# A Nanobody Against a Bacterial Phosphopantetheine-Binding Protein

The target is a bacterial phosphopantetheine-binding protein: MQQNKELVRAFFGRFFETGNLTDDLDIFKAGFVNSLFAMQLIGWIEKNFSTTVSDEDLNLANFNSVNAIANFIERKGV

The starting nanobody, numbered sequentially along its chain: QVQLVESGGGLVQSGDSLRLSCTASGRISSIYFMGWYRQAPGKRRELVADINSGDNIYYADSVKGRFTISRDNTKDTVYLQMNSLKPEDTAVYYCNAIFYEKFKPYWGKGTQVTVSS

The two are predicted to dock like this:
Amino acid sequence: MQQNKELVRAFFGRFFETGNLTDDLDIFKAGFVNSLFAMQLIGWIEKNFSTTVSDEDLNLANFNSVNAIANFIERKGV
Amino acid sequence: QVQLVESGGGLVQSGDSLRLSCTASGRISSIYFMGWYRQAPGKRRELVADINSGDNIYYADSVKGRFTISRDNTKDTVYLQMNSLKPEDTAVYYCNAIFYEKFKPYWGKGTQVTVSS
């Protein structure tokens, strides 16, 4: 869980400043990211964690914060 | 099911303007992003502009100050006003949408924009 949050924060850091980013902040609603980031995020998750993001998984709520993504990865990892 | 229909492309001269429009139909859920990508021959598809449901807008550096994206939420329609067109803007322009529940890209068939010198 904590390791996954660190990986997620590192990925976000490629695209925007994360120094003031809380784990619960909705990065899409905050306007930090564009549609290209959204596509790259899904691809990065699949590759970095060797998992498949299914059509049922493709809901914004699974991907809109550090906590959301880390929890999603944890659910798939088991 | 989801269809994105672009219009407004064409052949124009350098310095001219065009207005593209794209309407989504058969949507799955609320639309989160709508926007425009383009692909020139031999090049990769690139993001030109998008707008999210909170009215946050992105423009590629190459089009800032010349292109304006806007939307009409009552029609699920996005527009791209393209001013001061250059030959470098020549490409197929693709409408893109990303929905809340199917959080993946959907694409239109594209509309050709050709800018002659």

Every structure and every effect on binding is a computational prediction, with nothing measured.

## The loops facing target F28, N34 and L60

Round 1 makes two swaps in the binder, F33M and N56R. F33, in CDR1, rests against target F28, N34 and S35, while N56, in CDR2, touches target G31. As far as predicted binding goes, the pair is detrimental, so the starting design remains the baseline. R56 gains a hydrogen bond to the target's G31 backbone, but M33 loses target F28, and binder K104 loses its salt bridge to target D55. Flexible methionine may replace a flat ring poorly.

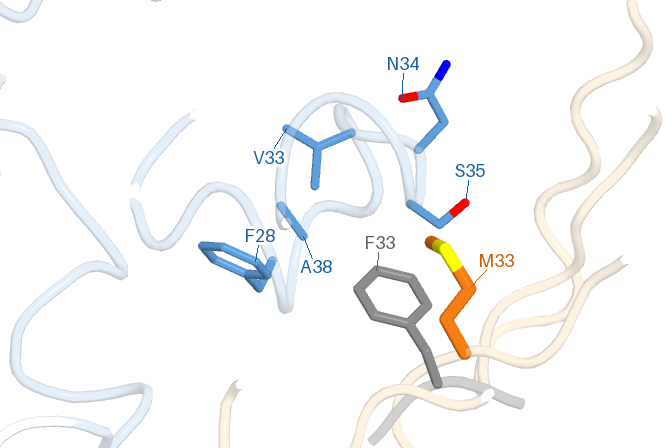
F33M beside target F28, V33, N34, S35 and A38, with the old side chain gray, the new one orange and the target blue. Each close-up shows one of several predicted models, with close polar atoms joined by dashes; some don't hold up in repeat predictions, and the text doesn't count them.

Round 2 tries Y58R and Y100F. Binder Y58 lies against target N34, and Y100, in CDR3, touches target L60 and shares a backbone hydrogen bond with it. What the swaps do to modelled binding is weaken it. R58 bonds to the backbone of target G31 and F32, but CDR3 loses its backbone bonds to target L58 and L60 and its salt bridge. This broad loosening may outweigh the gain.

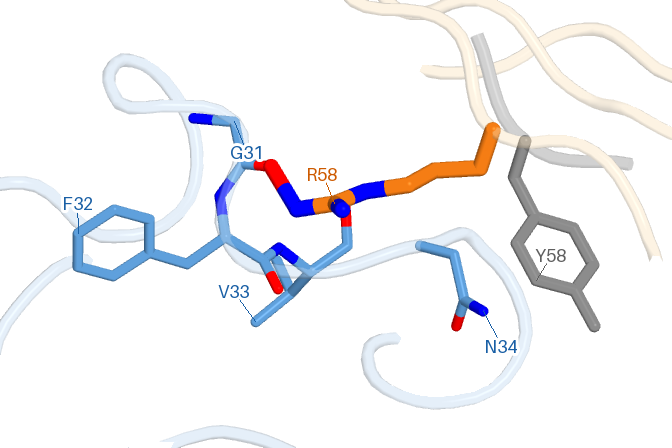
Y58R beside target G31, F32, V33 and N34.

Round 3 combines F33L with F103N. Both rings contact target F28, and F103 also reaches target A38, L58 and L60. Predicted affinity following these swaps turns out far lower, and the variant has no reliable placement. Small, polar asparagine probably suits this hydrophobic patch badly, though F33L may share the blame.

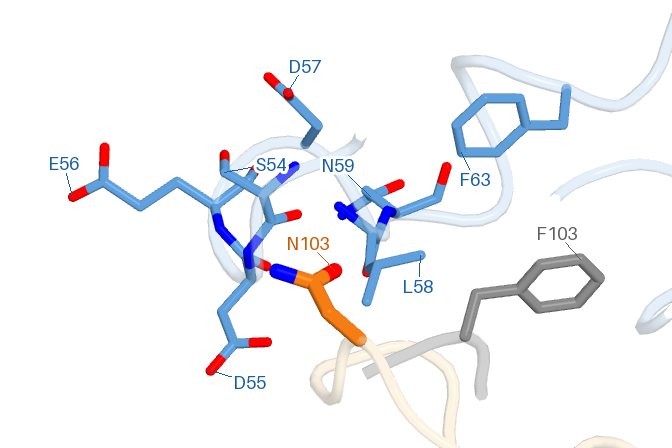
F103N, laid onto the earlier design's pose, near target D55, L58, N59 and F63.

Round 4 tests Y100H and E101L. Y100 sits on target L60, whereas E101 only grazes target D55, L58 and N59. In silico, affinity declines relative to the baseline. H100 still touches target L60 but without the backbone bond, L101 stays peripheral, and binder K104 lets go of target D55 and L58. The added leucine apparently finds little surface to bury in compensation.

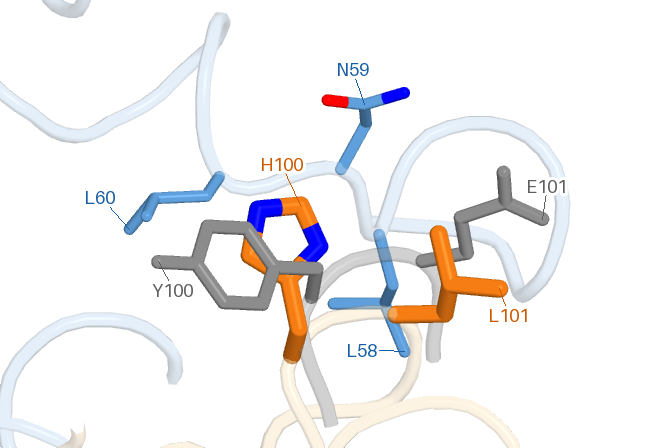
Y100H and E101L beside target L58, N59 and L60.

Round 5 introduces D50I and I98L. Binder D50 hydrogen-bonds to both the backbone and side chain of target S35, and I98 rests on target S35 and M39. The variant shows greatly reduced binding in the prediction, with no dependable docking arrangement. Isoleucine's side chain cannot accept hydrogen bonds as aspartate's does, a plausible cause, although the altered shape at 98 may also matter.

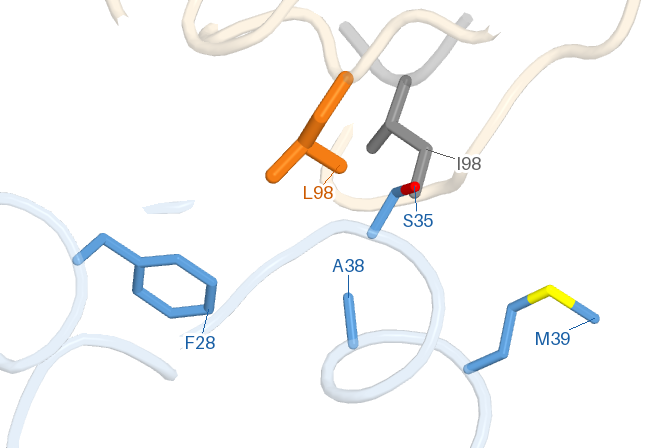
I98L among target F28, S35, A38 and M39.

## CDR3 and the target's L58–L60 loop

Round 6 makes Y58K and Y100L, replacing the tyrosines that meet target N34 and L60. For binding the target, the pair is predicted to be beneficial, and it becomes the baseline. K58 keeps target N34 and bonds to the target's G31 backbone. L100 gives up its backbone bond but touches target F28 as well as L60. Either the new polar contact or the wider hydrophobic coverage could explain the gain.

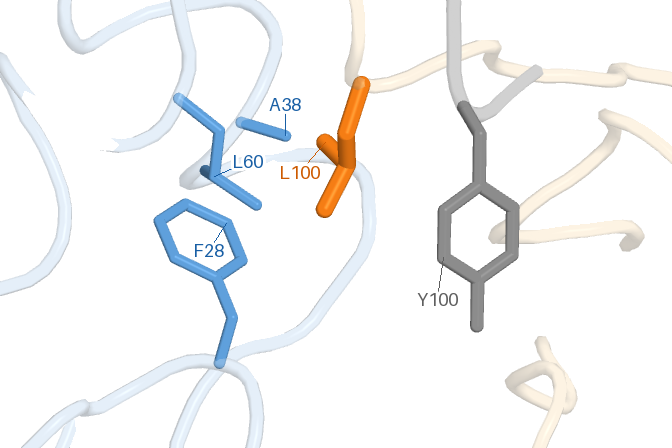
Y100L near target F28, A38 and L60, with the old binder laid onto the new pose.

Round 7 pairs L100P with F103N. L100 covers target F28 and L60, and F103 now nestles among target F28, I42, L60 and F63. What this does to computed binding is weaken it severely, leaving no trustworthy pose. Proline constrains the backbone, but a second collapse involving F103N suggests that the hydrophobic ring matters.

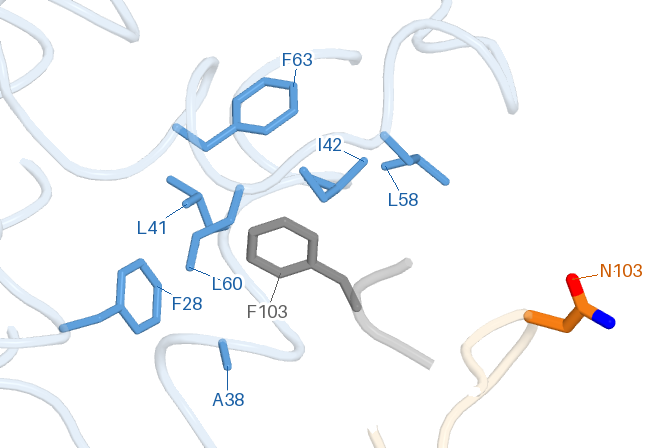
F103N, laid onto the earlier design's pose, among target F28, I42, L60 and F63.

Round 8 tries F33Y and K102F. In this baseline F33 contacts target V33, N34, S35 and A38, while K102 touches target L58 and bonds to the backbone of target D55. Expected affinity turns out much lower. Y33 stays well packed and bonds to the target's V33 backbone, but F102 merely brushes target L58. Losing lysine's contacts may be costly, and the extra hydroxyl may fit less well than it appears to.

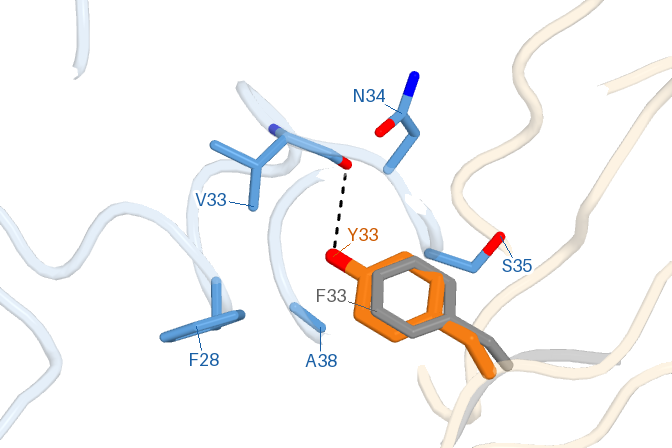
F33Y beside target F28, V33, N34, S35 and A38.

Round 9 tests E101P and K102Y. E101 skims target L58 and N59, next to K102's contacts with target D55 and L58. In silico, affinity is on par with the baseline, which is retained. P101 settles against target N59 and L60, and Y102 keeps target L58 but loses the hydrogen bond. Added packing may roughly offset that loss.

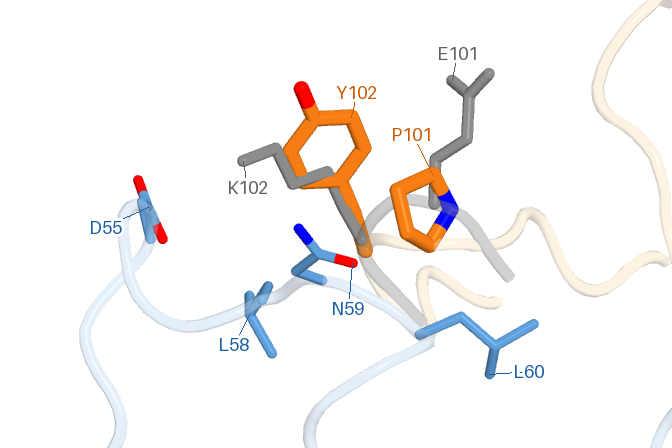
E101P and K102Y beside target D55, L58, N59 and L60.

## Target S35 and the surrounding rim

Round 10 combines F33Q with E101T, changing the ring over target V33 to S35 and the glutamate at the edge of target L58 and N59. The variant shows sharply reduced predicted binding. Q33 bonds to the backbone of target V33 and S35 but packs only against target N34, and T101 stays marginal. Binder Y37 loses its hydrogen bonds to target S35 and L36, so glutamine may disturb an existing polar network while burying less surface.

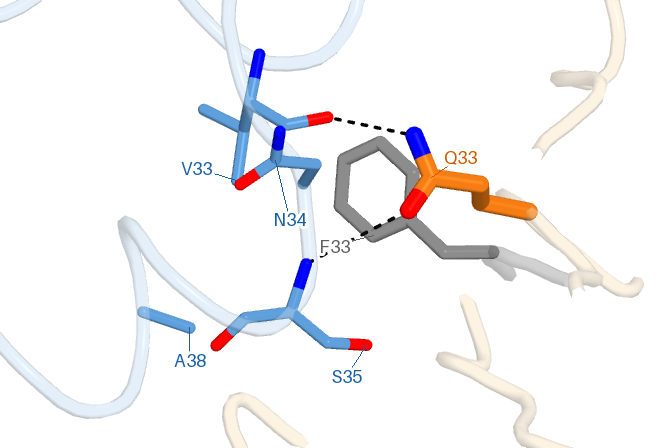
F33Q beside target V33, N34, S35 and A38.

Round 11 makes D50N and N56L. D50 holds target S35 through hydrogen bonds, while N56 now scarcely reaches target G31. As far as modelled binding goes, the pair is highly detrimental, and no convincing complex emerges. Asparagine is close to aspartate in size, so together with round 5 this hints that the carboxylate itself matters, though neither round isolates it.

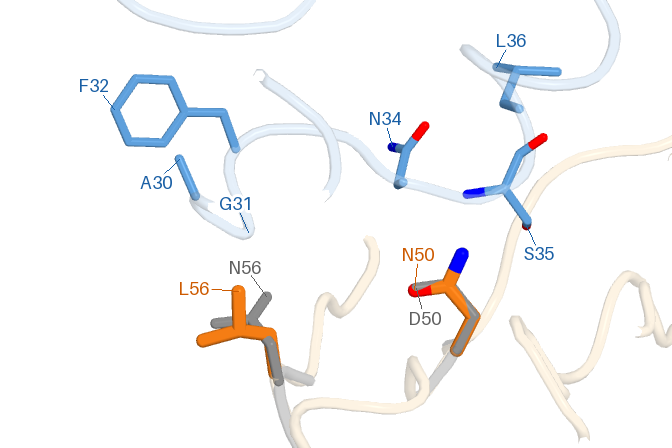
D50N and N56L, laid onto the earlier design's pose, near target G31, N34, S35 and L36.

Round 12 introduces Y32G and F33L. Binder Y32 lies on target F28 and bonds to its backbone, while F33 covers target V33 to S35 and A38. The predicted effect is to weaken binding greatly. L33 keeps most of these neighbours, but G32 makes no lasting contact, and binder D50 loses its bond to the target's S35 backbone. Glycine removes a side chain and may also loosen CDR1.

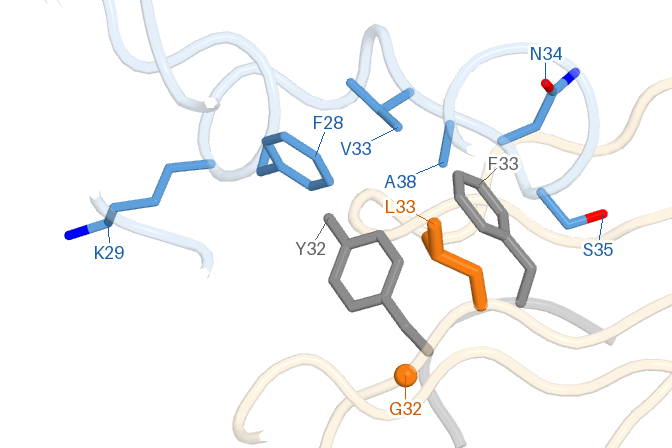
Y32G and F33L near target F28, K29, V33, N34 and S35.

Round 13 pairs F33Y with I98P. Both original residues touch target S35, and I98 also meets target M39. Computed affinity following the swaps turns out far lower, and the binder cannot be placed with confidence. Proline may distort the start of CDR3, although F33Y, also present in round 8, remains suspect.

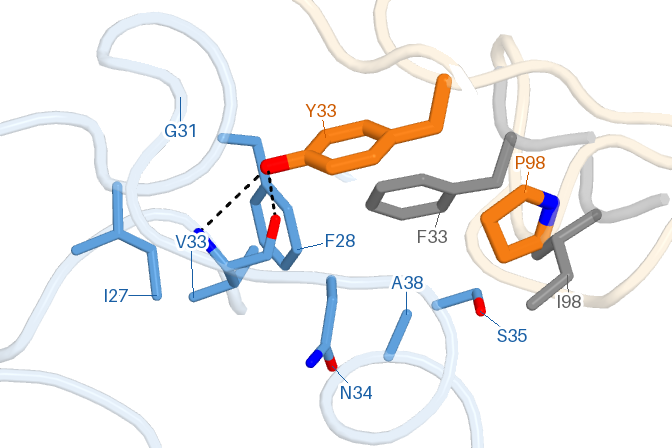
F33Y and I98P near target F28, V33, N34, S35 and A38.

Round 14 tries S29F and K102R. Binder S29 has no consistent contact, while K102 engages target D55 and L58. In silico, affinity improves over the baseline, and both swaps are carried forward. R102 keeps the bond to the target's D55 backbone, packs against that residue and pairs backbone to backbone with target L58. Binder L100 and N52 gain bonds to the backbones of target L60 and F28, respectively. Arginine may seat CDR3 better. F29 still makes no stable contact, so any contribution from it is unexplained.

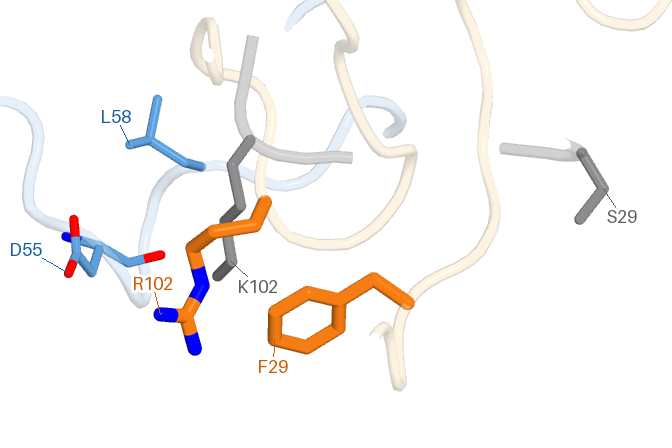
K102R and S29F, with target D55 and L58.

## The target's S35–M39 helix and nearby F28

Round 15 tests N96I and L100Y. Binder N96 only grazes target S35 and M39, and L100 packs and shares a backbone bond with target L60. The variant shows improved predicted binding and becomes the baseline. I96 now rests on target M39, a contact that binder I98 gives up, while Y100 preserves leucine's interactions. A nonpolar partner for methionine is the likelier benefit, though the two swaps are not tested separately.

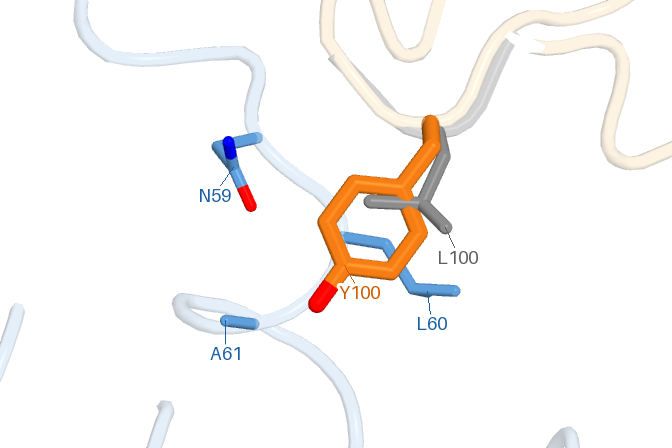
L100Y beside target N59, L60 and A61.

Round 16 makes Y32L and K58Y. Y32 touches target F28 and L60, K58 touches target N34, and they bond to the backbones of target F28 and G31, respectively. For modelled binding, the pair is beneficial, and both swaps are kept. Those hydrogen bonds disappear but the packing remains, and binder F103 extends to target I42, N59 and F63. Better seating of that ring may be worth more than the lost bonds.

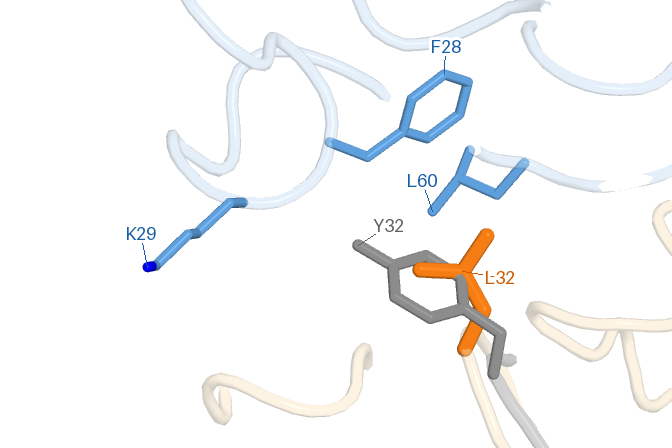
Y32L beside target F28, K29 and L60.

Round 17 combines F33I with I98M. F33 lies across target F28, N34 and S35, and I98 touches target S35. What the swaps do to expected binding is weaken it drastically. M98 adds target A38, but I33 retains only target S35, and binder L32 loses target F28. Branched isoleucine probably cannot span the surface that the ring covers.

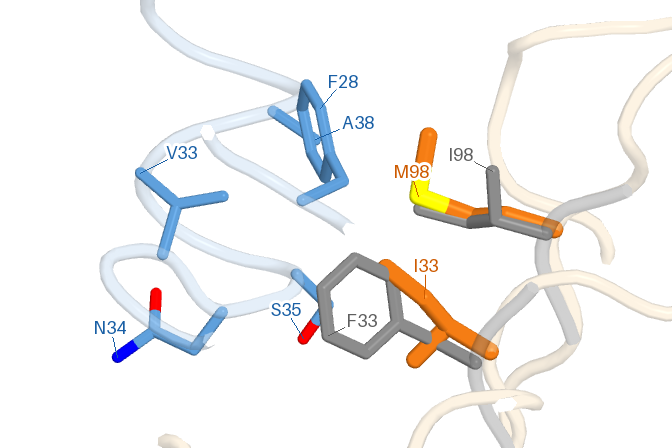
F33I and I98M near target F28, V33, N34, S35 and A38.

Round 18 introduces F33H and P105G. F33 again starts on target F28, N34 and S35, and P105 rests on target M39. Predicted affinity turns out far lower. H33 loses target F28, and G105 hardly reaches target M39. A smaller, more polar ring and a more flexible CDR3 could each contribute.

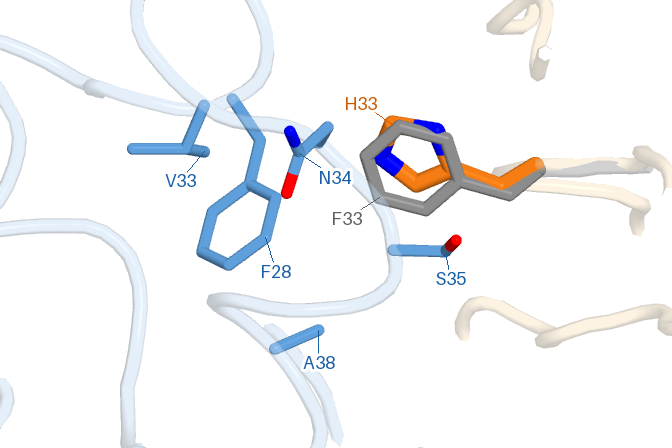
F33H beside target F28, V33, N34, S35 and A38.

## The whole interface

The best design comes from round 16 and is predicted to bind far better than the start. It carries S29F, Y32L, N96I and K102R, with positions 58 and 100 back at tyrosine.

Its sequence is: QVQLVESGGGLVQSGDSLRLSCTASGRIFSILFMGWYRQAPGKRRELVADINSGDNIYYADSVKGRFTISRDNTKDTVYLQMNSLKPEDTAVYYCIAIFYERFKPYWGKGTQVTVSS

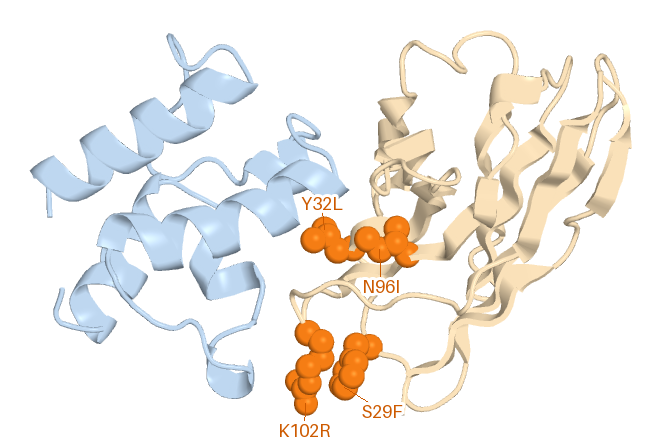
The final complex, with the target pale blue, the binder pale orange and side chains that differ from the start as orange spheres.

Because every swap comes with a partner, preferences at single positions are inferences. The predictions favor hydrophobic cover around a polar centre. Binder F103 fills the patch formed by target F28, A38, I42, L58, L60 and F63, helped by binder L32 and Y100, while binder F33 spans target F28, N34 and S35. At the centre, the binder's D50 carboxylate and Y37 hydroxyl hydrogen-bond to target S35. Nearby, target M39 suits nonpolar partners such as binder I96, P105 and W107.

Along CDR3, the predictions favor backbone pairing with target L58 and L60, and basic side chains at binder 102 and 104 near target D55. Binder 58 accommodates tyrosine or lysine, and 100 tyrosine or leucine. They disfavor replacing binder F33, D50 or F103, placing proline at 98 or 100 or glycine at 32 or 105, and trading established packing for extra hydrogen bonds.